# An antibody Fv against a winged helix-turn-helix regulator

The starting design is an antibody Fv whose heavy (VH) and light (VL) loops sit around a helix, and the loop leading into it, on a winged helix-turn-helix transcriptional regulator from Haloarculaceae. Every structure and binding outcome here comes from prediction, and none from experiment.

Target, possibly a single domain: MSVKQSSISSEWSYENIISLFRKSDEPVLTAPEVADVFGVSTQAANYRLKNLIDRGELKRKQVGGAAVVYWIPRT

Starting design: VH: QVQLVQSGSEVKKPGASVTVSCKASGYTFTDDDMHWVRQAPGQGLEWIGWIRPSRGITNYGQKFEDRVSMTRETSISTAYMELRSLRSDDTAVYYCLTDKYEDGYSVFYWGQGTLVTVSS VL: DIQMTQSPSTLSASVGDRVTITCRASQTIDDYLAWYQQKPGKAPNILIYKASTLHNGVPARFSGGGSGTEFTLTISGLQPDDFATYYCQQDVDDPLTFGQGTKVEIK

Co-folded model of the target and the binder:
């Protein structure tokens, strides 16, 4: 994920998290990648990503050990 | 087993700086954020900030922004917290905490603490 | 910031007692609450995470309850080793915040 120099000064909000997924040129993101963009702790990102899963706005898949990827569901 | 071993106690004069180290073992150092918290004598717990060891990204509490620097050396799995321009009310036990995920929730593992005493 | 408020500040009890400590968050934190035990001169140790899940090795006399904004830590059958200070902590947002602590003292 290459967002560190071009990161947008975005409010830490559910709307802006979804916007990140829509604008990303990567098909999936991890919690640390989301956390890096918004300058928050990984736990703060994990909490909100889980809520987006619970709301049906994201899906996730464990892809090894503790590694989890997230994406916006297909229509 | 997750272990965080901190450097020894320090006695400093007002105006000096202190650096506390935190050596991690039992997990992949770059996988998890490292937080720093302090506890003044007889007081509760106060968050100072965190560092992401993989990229060196930091976030500091507003109270500490002007005086704190957090760094790490990944080759020896060690985090550092420097607090500058020390005052007597900086006397506290300083803890490092690693943020591990269990069952999808954060569980924090604590270092043993480092007493920093600031006195004239 | 999410404020965490514990009550009582101090609790006097005898061995064998059942004690309950309350923690209240200034906004919902769902079940993202941890409880720690701290003895003098020692670092806090995790007791409970996910509001009610006992961390490995924690005696069954400890239990946690609640969700949203109101949480409890209960010790059923207080032992001599349980006289300590207890802290709750939220982990939903930065900065990490802790309750002020509850000191459990021998009566």

Numbering runs sequentially along each chain. Binder residues carry VH or VL, and the rest belong to the target. VH W50 lies against G39, V40 and S41, while VH R52 and VH R55 pair with D36. VH D33 and VH Y101 meet the start of the helix at T42, and VL residues gather around Y47. Each variant is compared with the reference, the best design so far.

## Around T42 and Y47

What does VH R52->K / VL D91->G do? The arginine forms a salt bridge with D36 and hydrogen-bonds to T42 and the V40 backbone, while the aspartate only grazes Q43.

Result: The variant ranks better and becomes the reference. The lysine keeps the V40 bond and rests on A35, and VL Q89 gains a hydrogen bond to Q43. Removing the aspartate may make room near Q43, but either mutation could be responsible.

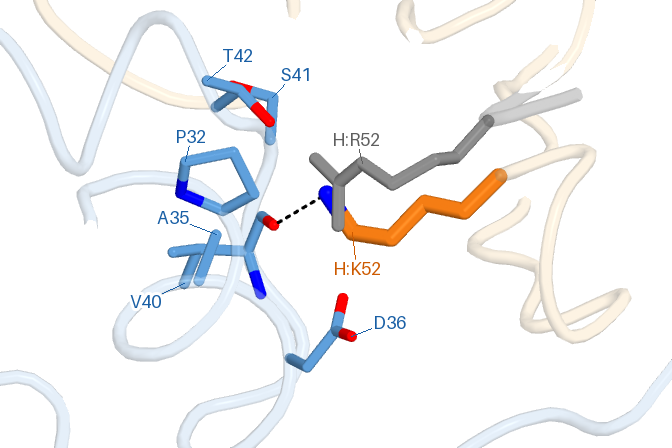
VH R52->K near A35, D36 and V40, with the old side chain gray, the new one orange and target residues blue. The close-ups each come from a single predicted structure, whose polar contacts are dashed; only those that persist from model to model count as bonds in the text.

VH D33 hydrogen-bonds to both the backbone and the side chain of T42. How does VH D33->Y fare?

Result: Predicted affinity falls sharply, and the model cannot place the binder with confidence. A small carboxylate suits the exposed backbone NH groups at a helix start, a role that a bulky ring probably cannot fill.

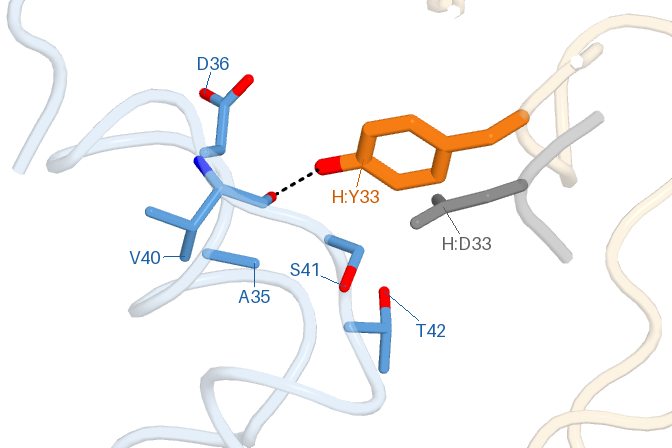
VH D33->Y beside V40, S41 and T42.

VL D30 leans on Y47 and hydrogen-bonds to it, while VL L96 just brushes Q43. What follows from VL D30->Y / VL L96->I?

Result: This pair comes out far behind in the prediction. The tyrosine lies against Y47 and N51 and hydrogen-bonds to N51, and the isoleucine remains marginal. These contacts do not explain the loss.

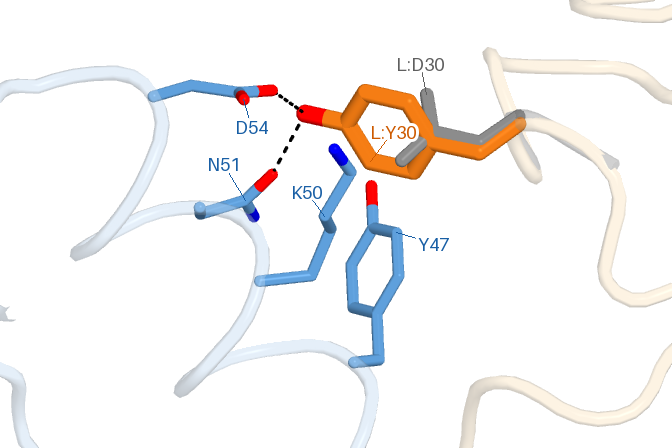
VL D30->Y near Y47 and N51, with the old binder overlaid on the new pose.

What about VH D33->T / VH K52->V? The aspartate bonds to T42, and the lysine reaches A35 and the V40 backbone.

Result: The variant ranks far worse. Threonine still bonds to T42, but valine makes no stable contact, the pose shifts, and VH Y101 loses contacts with T42 and Q43. Disturbing two neighboring polar anchors together probably unseats the heavy chain.

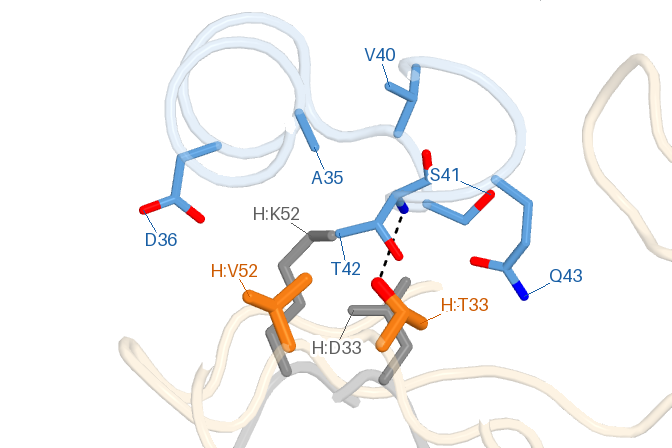
VH D33->T / VH K52->V facing A35, V40 and T42.

VL V92 rests against the ring of Y47. How does VL V92->N compare?

Result: Predicted affinity is much lower. Asparagine still touches Y47, so the likely cause is chemical: a polar amide gives up water to sit where a nonpolar side chain fits naturally.

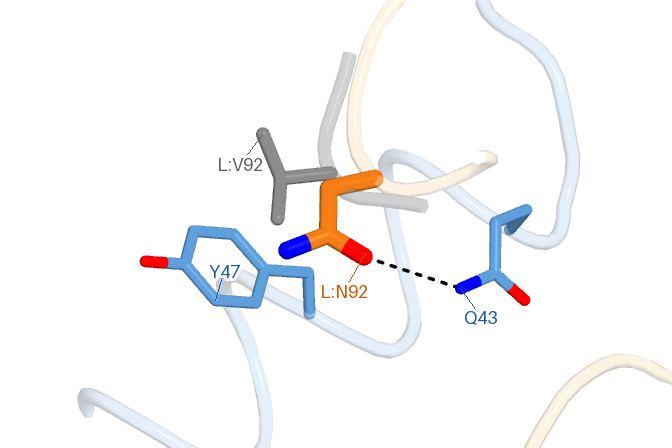
VL V92->N with Q43 and Y47.

VL Y32 also lies against Y47, whereas VL P95 has no lasting target contact. What comes of VL Y32->F / VL P95->L?

Result: Predicted affinity rises, and both mutations join the reference. Phenylalanine contacts K50 as well as Y47, and leucine skims Q43. VH D103 gains a salt bridge with R60, though VH R55 loses its bridge to D36. A nonpolar ring may suit this surface, or removing proline may let the loop settle; the pair cannot tell us which.

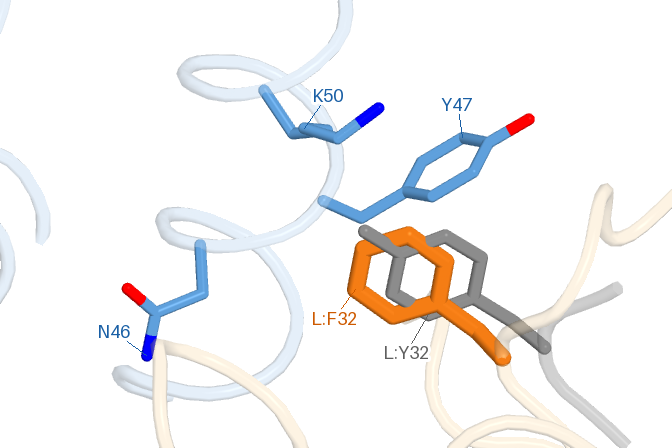
VL Y32->F alongside N46, Y47 and K50.

## The rim and the Q43 region

In this reference, VH R55 only skims Q5 and D36, and VL I29 only skims Y47. Does VH R55->K / VL I29->V matter?

Result: The ranking is essentially unchanged, so the reference stays. Lysine grazes V3 and D36, and valine grazes Y47, as one might expect of conservative swaps at the rim.

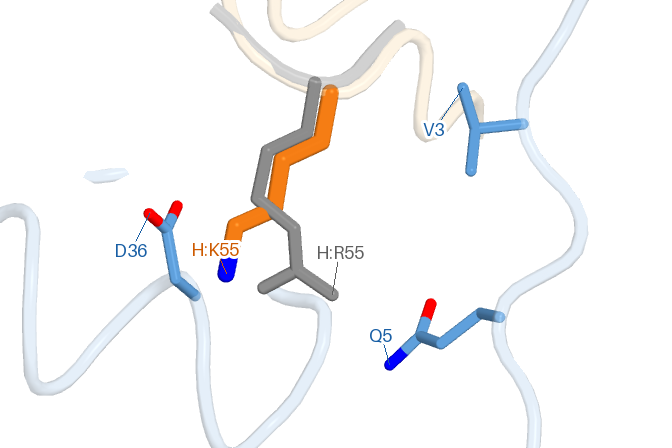
VH R55->K near V3, Q5 and D36.

VL L96 has only a slight contact with Q43. What happens with VL L96->E?

Result: The mutation is predicted to be harmful. Glutamate finds no consistent target partner, and VL D94 changes its bonding to S41. This position commonly lies between VH and VL, so leucine may matter by supporting the loop.

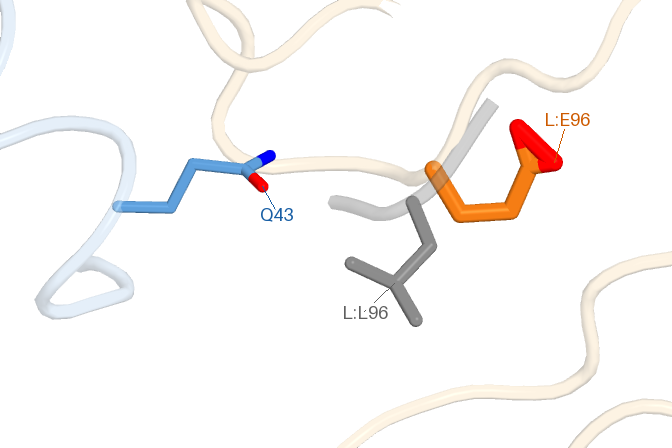
VL L96->E near Q43.

VH G56 bonds through its backbone to S2, as VL D93 does to S41 and Q43. Where does VH G56->F / VL D93->K land?

Result: It comes out level in the prediction and is not kept. Phenylalanine makes no lasting contact, and lysine brings its positive charge close to R48. New contacts from VL D30 to N51 and from VL F32 to N46 may offset these drawbacks.

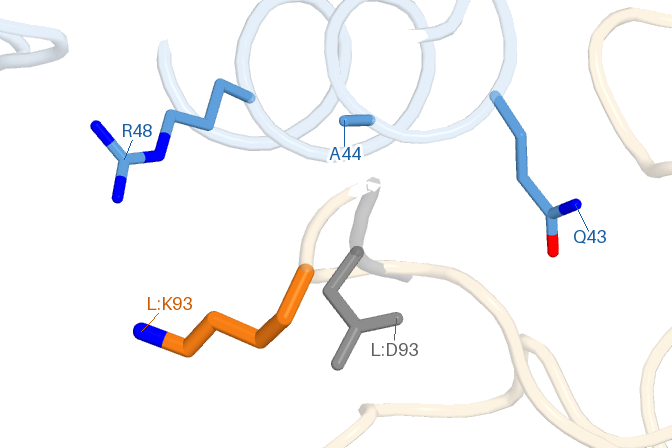
VL D93->K near Q43, A44 and R48.

VH Y101 covers T42 and Q43 and hydrogen-bonds to the Q43 backbone. What is the effect of VH Y101->N?

Result: The variant comes out ahead in the prediction and is the new reference. Asparagine hydrogen-bonds to N46, VH S106 switches its bond from Q43 to N46, and the VH D103 backbone gains a bond to R60. A small amide can both donate and accept hydrogen bonds, and it probably lets the loop fit this polar patch better than the ring does.

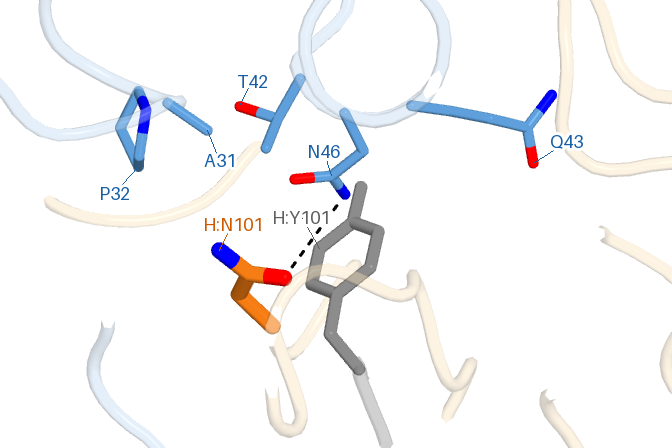
VH Y101->N beside T42, Q43 and N46.

VH K52 now lies against D36 and V40, with a salt bridge to the first and a bond to the backbone of the second. VL D30 rests on Y47. How does VH K52->R / VL D30->N rank?

Result: It ranks worse. Arginine keeps the polar links but not the packing, and asparagine adds a bond to N51. Meanwhile, VH N101 and VH S106 both let go of N46, which may be the cost, though neither mutation can be singled out.

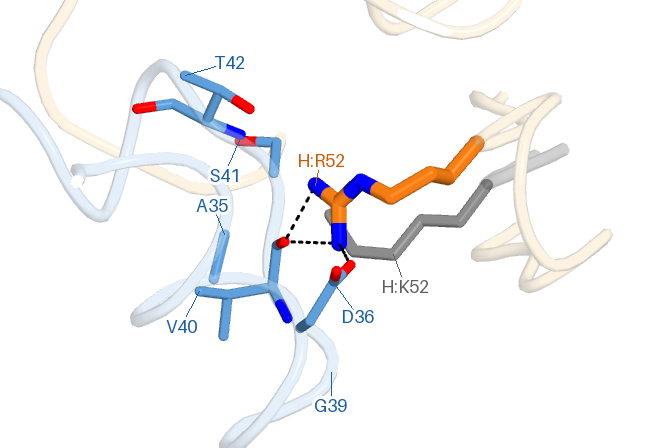
VH K52->R near D36, V40 and T42.

The VL D93 backbone bonds to Q43, which VL L96 still only brushes. What does VL D93->P / VL L96->F bring?

Result: Predicted affinity is lower. Phenylalanine presses on S41 and Q43, but proline loses contact. The bond from VL Q89 to Q43 and the salt bridge from VH K52 to D36 also disappear. A stiffer loop or a larger side chain may upset the polar network.

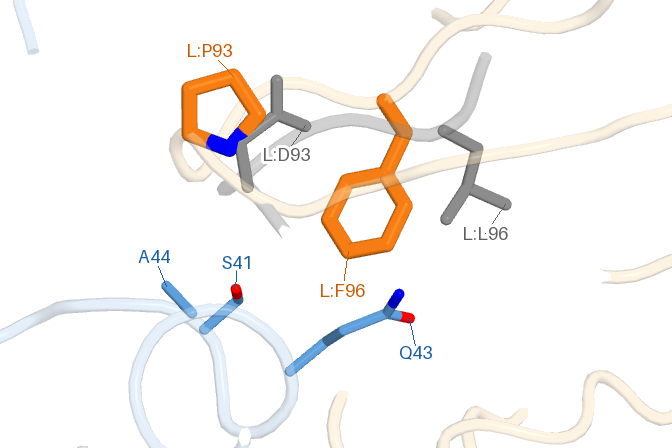
VL D93->P / VL L96->F by S41, Q43 and A44.

VH D33 holds the T42 backbone, and VL G91 lightly touches Q43 and Y47. What about VH D33->G / VL G91->S?

Result: Predicted affinity drops steeply. Serine packs against Q43, glycine hardly reaches T42, and VH K52 loses its V40 bond. Loss of the aspartate is the likelier cause, given the earlier variants there, but crowding by serine remains possible.

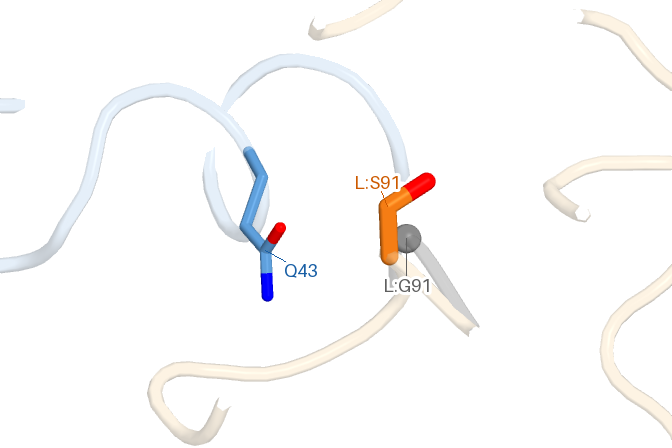
VL G91->S next to Q43.

## The Y47 edge and the wing

VL D30 still lies against Y47. What happens with VL D30->G alone?

Result: The mutation is predicted to be harmless, with no gain, and the reference stands. Glycine has no stable target contact, suggesting that the aspartate's packing contributes little.

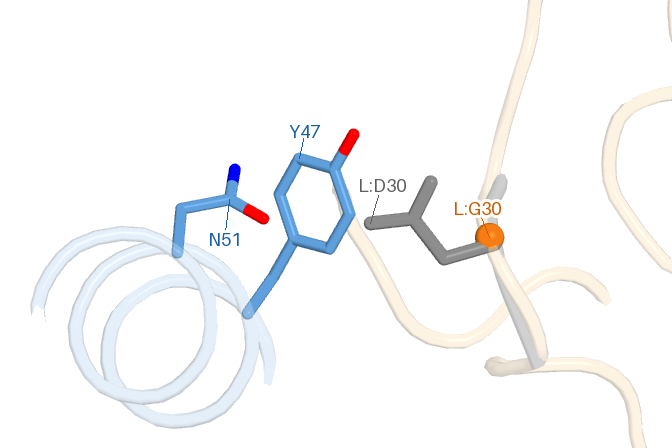
VL D30->G near Y47 and N51.

VH D103 reaches the wing, the target's strand hairpin, with a salt bridge to R60 and backbone bonds to R60 and A66. How does VH D103->E compare?

Result: Predicted affinity holds about steady, and the aspartate stays. Glutamate loses the salt bridge but keeps the backbone bonds, which may be the more important contacts.

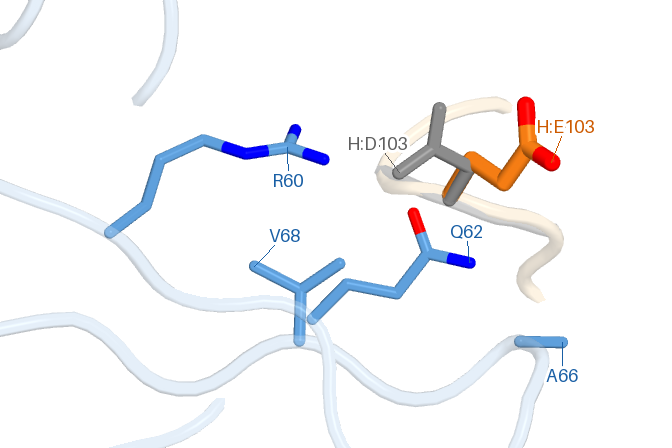
VH D103->E near R60, Q62 and A66.

What of VH D103->R / VL D93->N? The first aspartate holds R60 and A66, and the second bonds through its backbone to Q43.

Result: The variant ranks about the same and is not adopted. Arginine keeps the backbone bonds, lies against Q62 and A66, and bonds to the G65 backbone, while asparagine loses contact. Even reversed charge is tolerated in this pair, again suggesting that the backbone holds the wing.

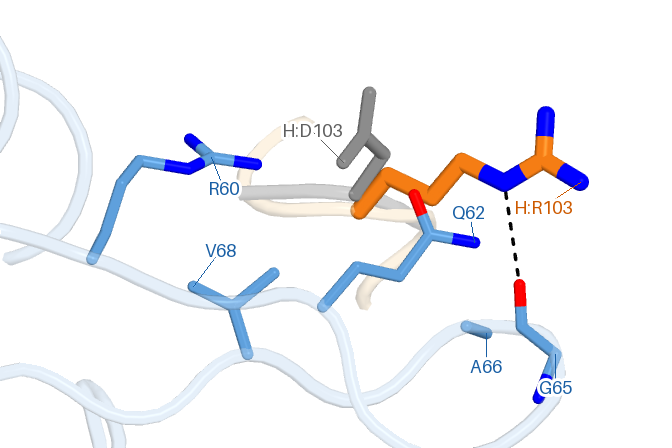
VH D103->R among R60, Q62, G65 and A66.

## What the target asks of a binder

The best design carries VH R52->K / VH Y101->N / VL Y32->F / VL D91->G / VL P95->L. It ranks far better than the start, and its interface is predicted with confidence.

Final design: VH: QVQLVQSGSEVKKPGASVTVSCKASGYTFTDDDMHWVRQAPGQGLEWIGWIKPSRGITNYGQKFEDRVSMTRETSISTAYMELRSLRSDDTAVYYCLTDKNEDGYSVFYWGQGTLVTVSS VL: DIQMTQSPSTLSASVGDRVTITCRASQTIDDFLAWYQQKPGKAPNILIYKASTLHNGVPARFSGGGSGTEFTLTISGLQPDDFATYYCQQGVDDLLTFGQGTKVEIK

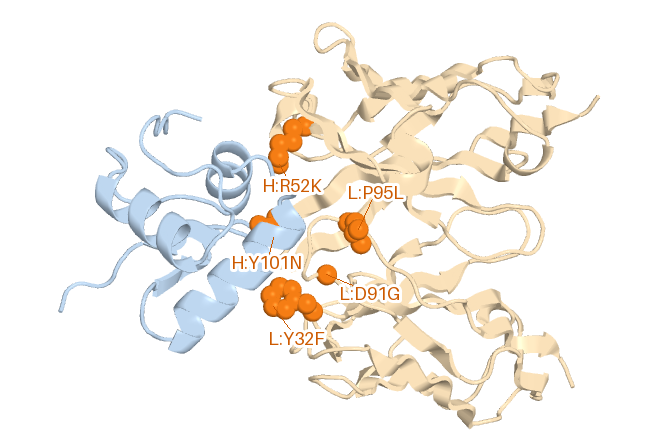
The whole final complex, with the target pale blue, the binder pale orange and side chains that differ from the start as orange spheres.

On the heavy chain, the predictions favor aspartate at VH 33 for the T42 backbone and a small amide at VH 101 for N46. Lysine at VH 52 serves D36 and V40, though it is only tested alongside other mutations. VH W50, never varied, covers G39 to S41.

On the light chain, they favor a nonpolar surface against Y47, supplied by VL V92 and VL F32. VL Q89 and the backbone of VL 93 to 95 hydrogen-bond to Q43 and S41. VL G91 and VL L95 belong to the best design, but their individual contributions are unknown. Side chains appear more negotiable at VH 55 and VH 103, and VL 30 tolerates glycine.

The predictions argue against replacing VH D33, putting a polar amide at VL 92, or exchanging VL L96, particularly for glutamate. Extra contacts alone are a poor guide: here the modelled fit around T42, Q43, N46 and Y47 seems to matter more.